The target is bacteriohemerythrin from a Bacteroidales bacterium.

Target sequence: MGIVDWNNNFSVAVDSIDNDHKQLISIINQLFNAMTKGEGAKVLSPLVDELYKYTIYHFNREETYFRMTNYPNALQHNQEHAMFIQKVNEFKAKVSSGKLDFSPDMLNFLRDWLLHHITNVDAMYAEHFKKYGIK

Starting minibinder sequence: SDEEIKELIEQILRSFDKALELMEEYEEAKEEGSPEAEDIQFMIQVYIVIIMAMLIMLPSLIFQKAQQ

This is the structural model for those sequences.
């Protein structure tokens, strides 16, 4: 039982990318399972390490496909990937040290990243982001 | 499909909402010296990981949809 179940609609019809998505969903579900068992931060650090590794694997695969298809915005996407990897690594370091900073900067980054990637989706999502109080 | 992308975005937004709720609860628990503050801190960390994982999946799903 998990928050996100795999289903074929998360498929992009590229087996290696679909396998990356299944691994990311597995990390999500393991965290929920650990939370219900009260197993604490000891479980979190190894799963954040896996998230970091799969973030890199996944973005490298996407960059390969962008090159193979001559995707015109490949360079911009590579820069966005690098910034995201940096944020995951910063979070990983804070989890390992036991000193978490819940600064608005992390949520602002994640919100801006989401908004950037849903530009063709209903403007209703932009209005929804105002609720996060991070302007 | 469009519905599944919207469902993923909605799950991301709900996770943001939950993380913000927990941050407010954390500040209250920390001010009071409550032992619950550590549990709340862990839950915030879990939701941040969940958001990150879902955001990693999103662009490839949107890109695939645009190719249709």
């Amino acid at each position: 039982m998990g928050i996100v179940d795999w289903n074929n609609n998360f498929s992009v019809a590229v087996d290696s990318i679909d396998n990356d998505h299944k691994q990311l969903i597995s990390i999500i579900n393991q965290l929920f399972n650990a939370m219900t068992k009260g197993e604490g931060a000891k479980v979190l650090s190894p799963l954040v390490d896996e998230l970091y590794k799969y973030t890199i694997y996944h973005f490298n695969r996407e960059e390969t496909y962008f090159r193979m298809t001559n995707y015109p915005n490949a360079l911009q996407h590579n820069q966005e990937h690098a910034m995201f990897i940096q944020k995951v690594n910063e979070f990983k370091a804070k989890v390992s040290s036991g000193k978490l900073d819940f600064s608005p900067d992390m949520l602002n980054f994640l919100r801006d990243w989401l908004l950037h990637h849903i530009t063709n989706v209903d403007a209703m999502y932009a209005e929804h982001f105002k609720k996060y109080g991070i302007k | 499909s469009d519905e599944e992308i919207k469902e993923l975005i909605e799950q991301i937004l709900r996770s943001f909402d939950k993380a913000l709720e927990l941050m407010e609860e954390y500040e209250e628990a920390k001010e009071e010296g409550s032992p619950e503050a550590e549990d709340i801190q862990f839950m915030i960390q879990v939701y941040i990981v969940i958001i990150m994982a879902m955001l990693i999946m999103l662009p490839s799903l949107i890109f695939q949809k645009a190719q249709q």

All structures and binding outcomes described here are computed predictions, not measurements.

## Mutant 1

The Y26I/Y47M mutant is predicted to leave the binder about as able to bind as the starting design, which remains the baseline, the best design so far. In the binder's first helix, I26 gives up the tyrosine's contact with target F102 and only grazes L100. In its second, M47 settles against target M35, where Y47 merely brushed F32. The two changes may offset each other.

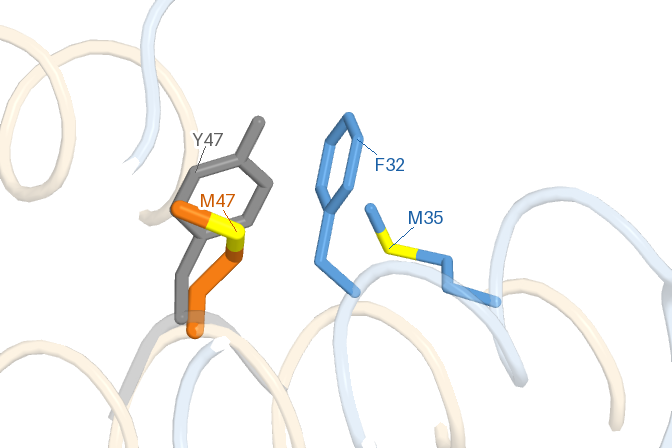
Y47M beside target F32 and M35, with the old side chain gray, the new one orange and target residues blue. Dashes in these pictures mark polar contacts in a single prediction; the text goes by what most predictions agree on, which may be fewer bonds.

## Mutant 2

For Q45D with L55F, the prediction is much looser binding. D45 keeps target F91 but loses L44 and L100, while F55 meets the same target residues as the leucine: F84, L110, W113 and L114. A charge in nonpolar surroundings and a crowded ring are both plausible costs.

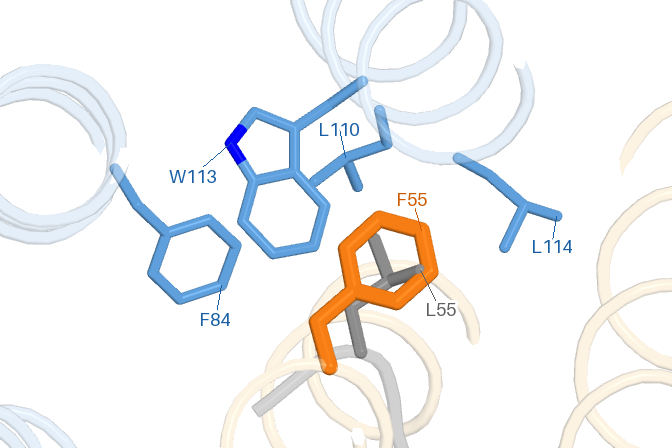
L55F among target F84, L110, W113 and L114.

## Mutant 3

With I9V and L20K in place, the binder is expected to bind much as before. The shorter V9 loses target V121 and Y125 and scarcely reaches I118. K20 loses target Y132 and only skims L107. These first-helix contacts appear to be dispensable.

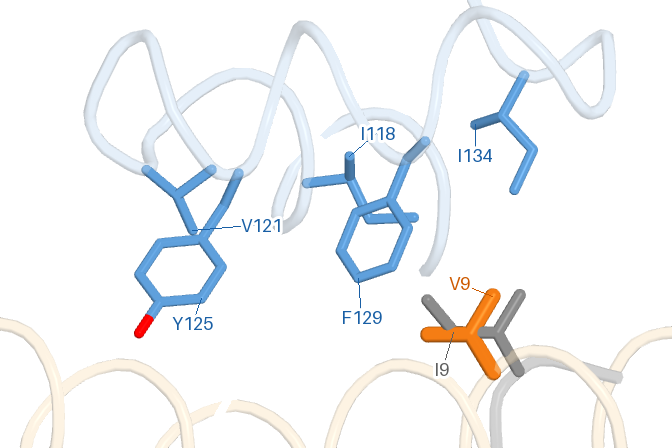
I9V near target I118, V121 and Y125.

## Mutant 4

Modelled binding for L13I, D17E, A53F and F63M shows a loss relative to the baseline. Position 13 lets go of target Y125, H128 and F129, and position 17 loses its faint contacts. F53 adds target L51 to L24 and I28, and M63 trades target Y71 for Y65. The whole binder shifts, perhaps to accommodate the ring at 53, though no single edit can be blamed.

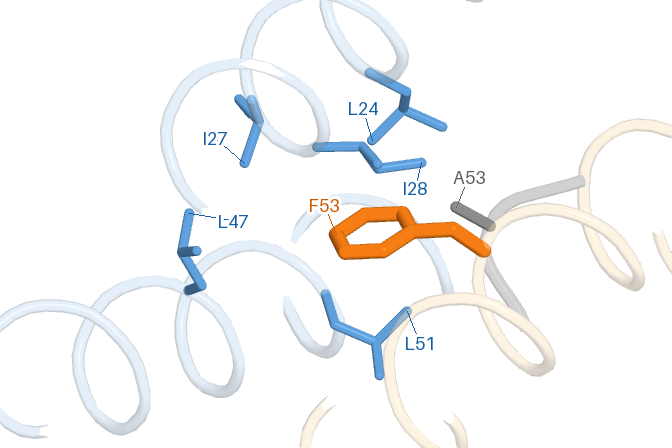
A53F among target L24, I28 and L51.

## Mutant 5

The E10D/Q41M/I56K/S60Q mutant is predicted to leave the binder far less able to bind. No reliable bound arrangement emerges, so only the old contacts offer clues. Binder I56 lay among target L24, T55, H58, F59 and F84, and binder S60 hydrogen-bonded to target H21. Positions 10 and 41 touched little. Burying a lysine at 56 is a likely cause, since its charge must shed water to enter a largely nonpolar pocket.

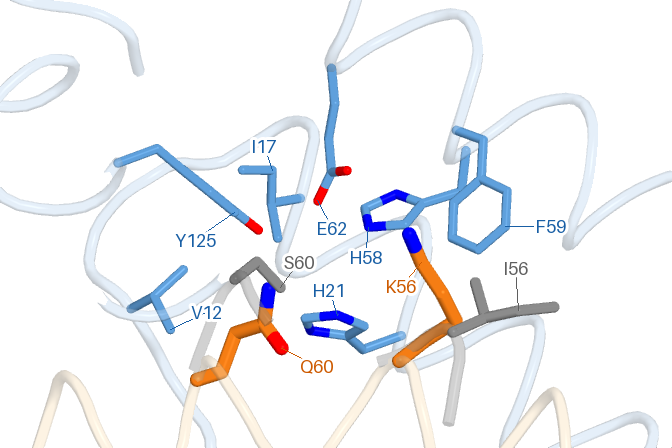
I56K and S60Q with target H21, H58, F59 and E62.

## Mutant 6

For L8I, F16Y, I44L and L55F, the prediction is looser binding. I8 rests more fully on target F10, Y16 loses target L110, and positions 44 and 55 keep their partners. The contacts explain little, but L55F has now appeared in two poorer mutants, which casts suspicion on the ring.

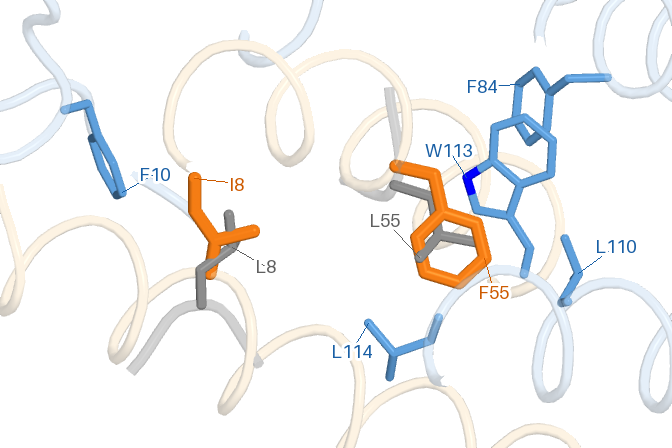
L55F and L8I with target F10, F84, L110, W113 and L114.

## Mutant 7

Once S15E and Q41E are introduced, the binder is expected to bind about as before. Position 15 has no lasting contact in either form, and E41 lies against target L100 as the glutamine did. Both new charges can probably remain in water.

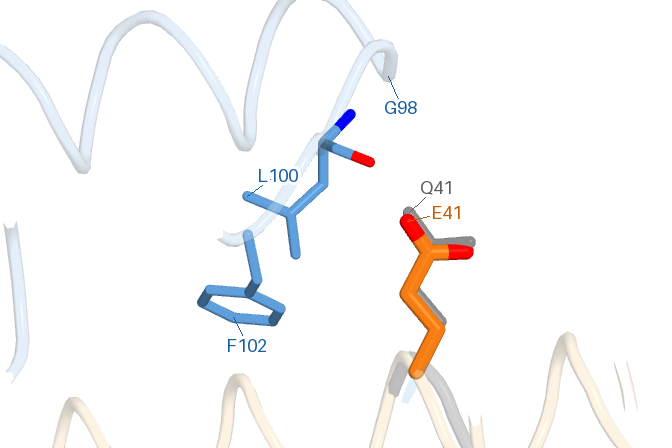
Q41E near target G98, L100 and F102.

## Mutant 8

Computed binding for V49S with Q64V shows a large loss. Binder V49 sat against target L31 and F91, whereas serine only brushes V48 and L51. Nearby, binder F42 and Q45 also shed contacts. Because position 64 keeps target V12, the likelier cause is the small polar group at 49, which leaves a hydrophobic site poorly filled.

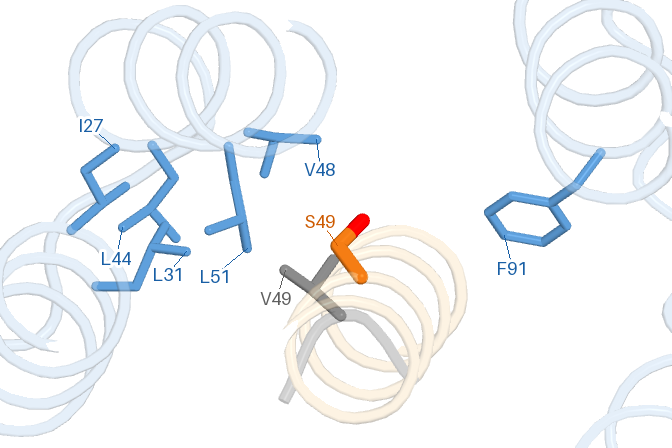
V49S among target L31, V48, L51 and F91.

## Mutant 9

The I44V/Q45F mutant is predicted to leave binding about level with the baseline. V44 still meets target F102, and F45 adds that residue to the glutamine's partners, target L44, F91 and L100. There seems to be room for a ring at 45, but no evident reward.

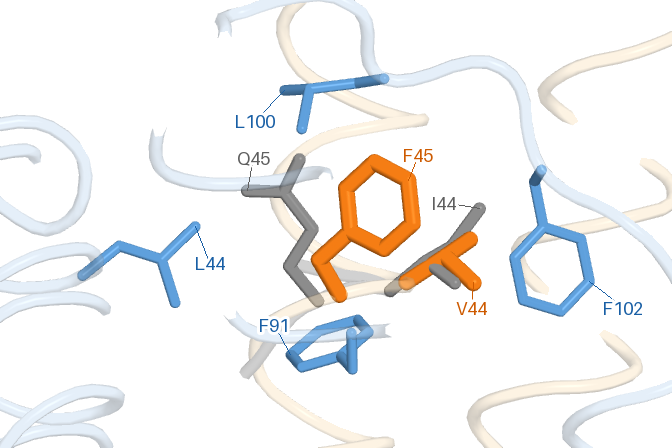
Q45F and I44V with target L44, F91, L100 and F102.

## Mutant 10

For S15D with F16L, the prediction is tighter binding, and both edits enter the baseline. Position 15 still has no steady partner. L16 keeps target L107 and R111 while releasing L110 and Y132. Meanwhile binder I9 and L13 gain target L114, and binder A19 gains target L107. The smaller leucine may let the first helix settle better, although its effect cannot be separated from that of D15.

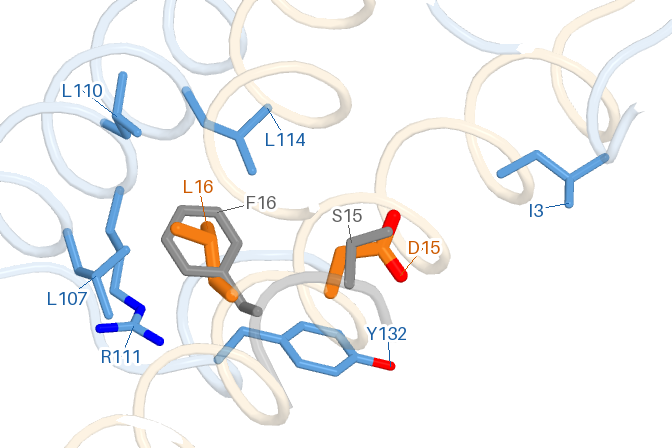
F16L and S15D with target L107, L110, R111, L114 and Y132.

## Mutant 11

With A19H and I56M added, the binder is expected to bind much like the new baseline. H19 stays against target L107. M56 preserves the isoleucine's contacts, including a backbone hydrogen bond to target H58. This pocket apparently accepts another nonpolar chain of similar size.

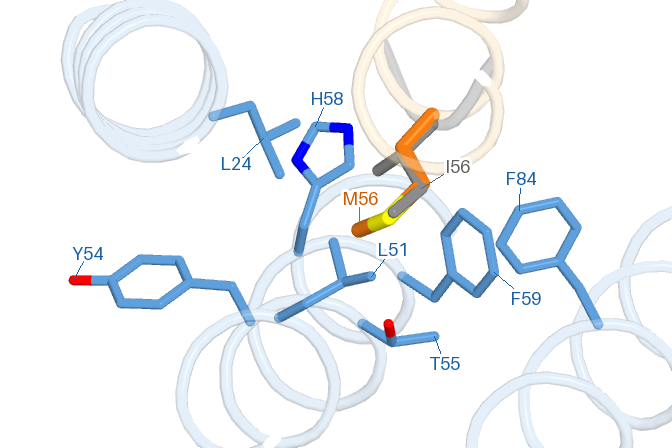
I56M among target L24, T55, H58, F59 and F84.

## Mutant 12

Modelled binding for E4M with V46F is roughly at parity with the baseline. M4 reaches target F10 as well as N9, and F46 adds target F32 to L31 and M35. Touching more residues does not by itself improve a design.

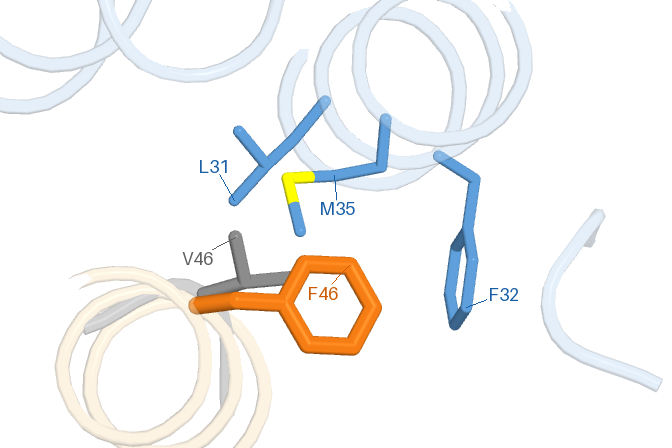
V46F beside target L31, F32 and M35.

## Mutant 13

The A53L/F63I mutant is predicted to leave the binder about as able to bind. L53 retains target L24 and I28, while position 63 moves from target Y65 and Y71 to Y125. Binder V49, I50 and I56 each lose a partner as the first helix gains others, suggesting that contact is merely redistributed.

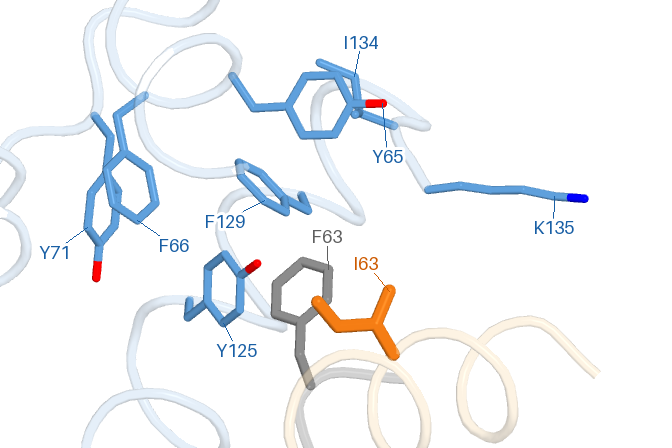
F63I near target Y65, Y71 and Y125.

## Mutant 14

For P59D with Q64E, the prediction is tighter binding, and both edits are carried forward. Where proline simply rested on target H117, D59 hydrogen-bonds to target H58 and H117 and touches W113 and I118. E64 keeps target V12, adds I17 and forms a salt bridge with R61. These polar pairings seem to outweigh the closeness of binder D59 to the like charge of target E62. Removing a proline may also relax the second helix.

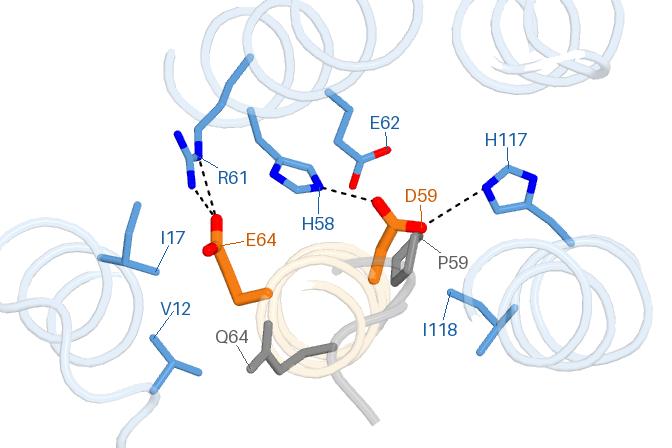
P59D and Q64E with target H58, R61, E62 and H117.

## Mutant 15

Once L61M and F63M are introduced, the binder is expected to bind about as well as the baseline. M61 exchanges target F10 and H21 for I17. M63 keeps target E62 but loses the aromatic Y65, F66 and Y125. Gains elsewhere, such as binder M54 against target F10, may compensate.

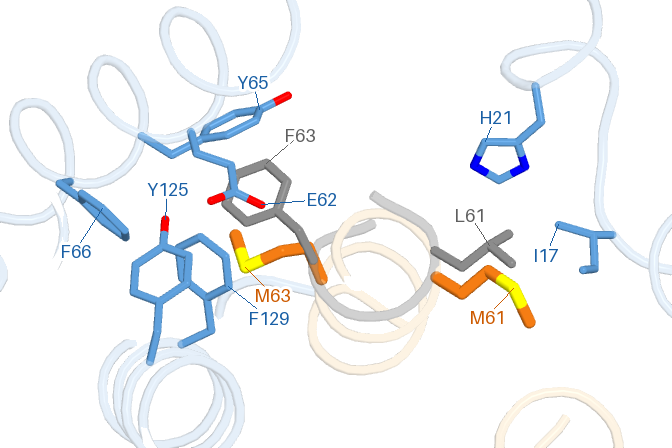
F63M and L61M with target I17, H21, E62, Y65 and Y125.

## Mutant 16

Computed binding for Q11M, I12E, L55Y and Q68W shows a large loss. E12 sets a charge against target L114. Y55 hydrogen-bonds to target W113 and reaches H117, but leaves L110 and L114. M11 gains target V4, and W68 trades a hydrogen bond to the target V12 backbone for contact with V12, A13 and V14. Disruption of the nonpolar patch around target L114 is a reasonable explanation, though no edit is tested alone.

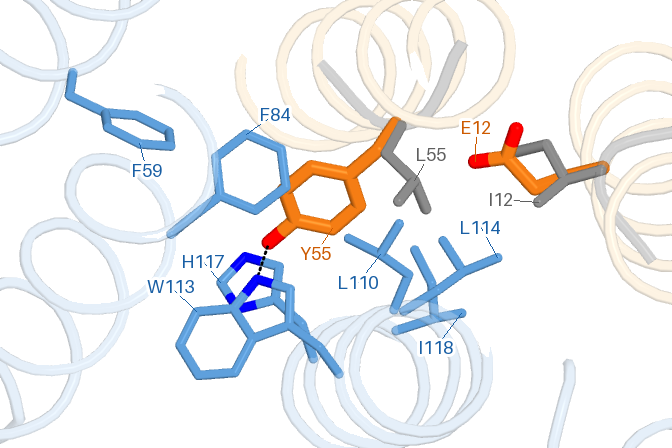
L55Y and I12E with target F84, L110, W113, L114 and H117.

## Mutant 17

The M43W/Y47F/L55I/L58V mutant is predicted to leave binding essentially unchanged. W43 keeps target M35, F47 loses it, and V58 keeps target I118. I55 retains all of the leucine's partners. Since every mutant with a ring at 55 fares worse, this site appears to prefer an aliphatic chain.

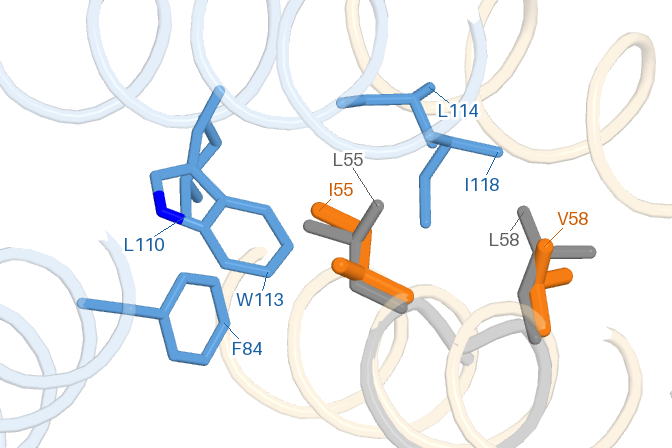
L55I and L58V with target F84, L110, W113, L114 and I118.

## Mutant 18

For L20E, Q41S, Q45A and Q67L, the prediction is tighter binding, and all four edits join the baseline. E20 stays against target L107 and adds a salt bridge to R111, which the earlier lysine could not offer. S41 moves from target F102 to L100, and A45 keeps target F91, L100 and F102 while losing L44. L67 adds target I134 to Y65 and F129. Charge pairing and the removal of polar amides from nonpolar surfaces may both contribute.

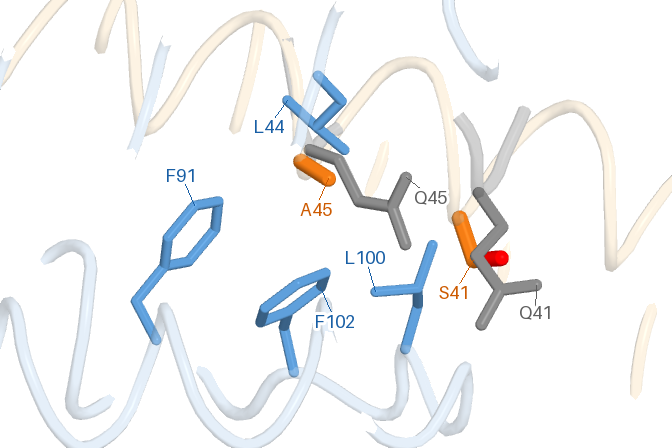
Q45A and Q41S with target L44, F91, L100 and F102.

## What the target wants

Mutant 18 is the best design overall, with far better predicted binding than the start. It carries S15D, F16L, L20E, Q41S, Q45A, P59D, Q64E and Q67L.

Final sequence: SDEEIKELIEQILRDLDKAEELMEEYEEAKEEGSPEAEDISFMIAVYIVIIMAMLIMLDSLIFEKALQ

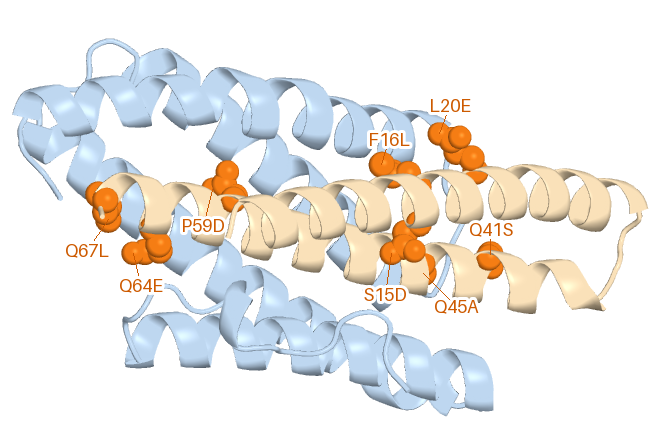
The final complex, with the target pale blue, the binder pale orange and side chains that differ from the start as orange spheres.

The predictions favor a binder whose second helix carries a continuous hydrophobic face, built around I48, V49, M52, L55 and I56. Position 49 suits a nonpolar chain against target L31 and F91. Position 55 suits leucine or isoleucine against target L110, W113 and L114, and position 56 suits isoleucine or methionine beside target F59 and F84. The first helix supports this face, with binder I9, I12 and L13 covering target L114, and leucine is favored at 16.

Around that core, the predictions favor acidic side chains with specific partners: binder E20 with target R111, binder E64 with target R61, and binder D59 with target H58. Small residues at binder positions 41 and 45 and leucine at 67 also accompany a gain, whereas extra bulk at 43, 45 or 46 brings no evident benefit.

The changes to avoid in the binder are those that accompany predicted losses: charges at 12, 45 or 56, serine at 49, and aromatic rings at 55 and perhaps 53. Because every mutant combines edits, each of these preferences is an inference. Together they point to a nonpolar core of well-fitted side chains, with charges placed where the target can pair with them.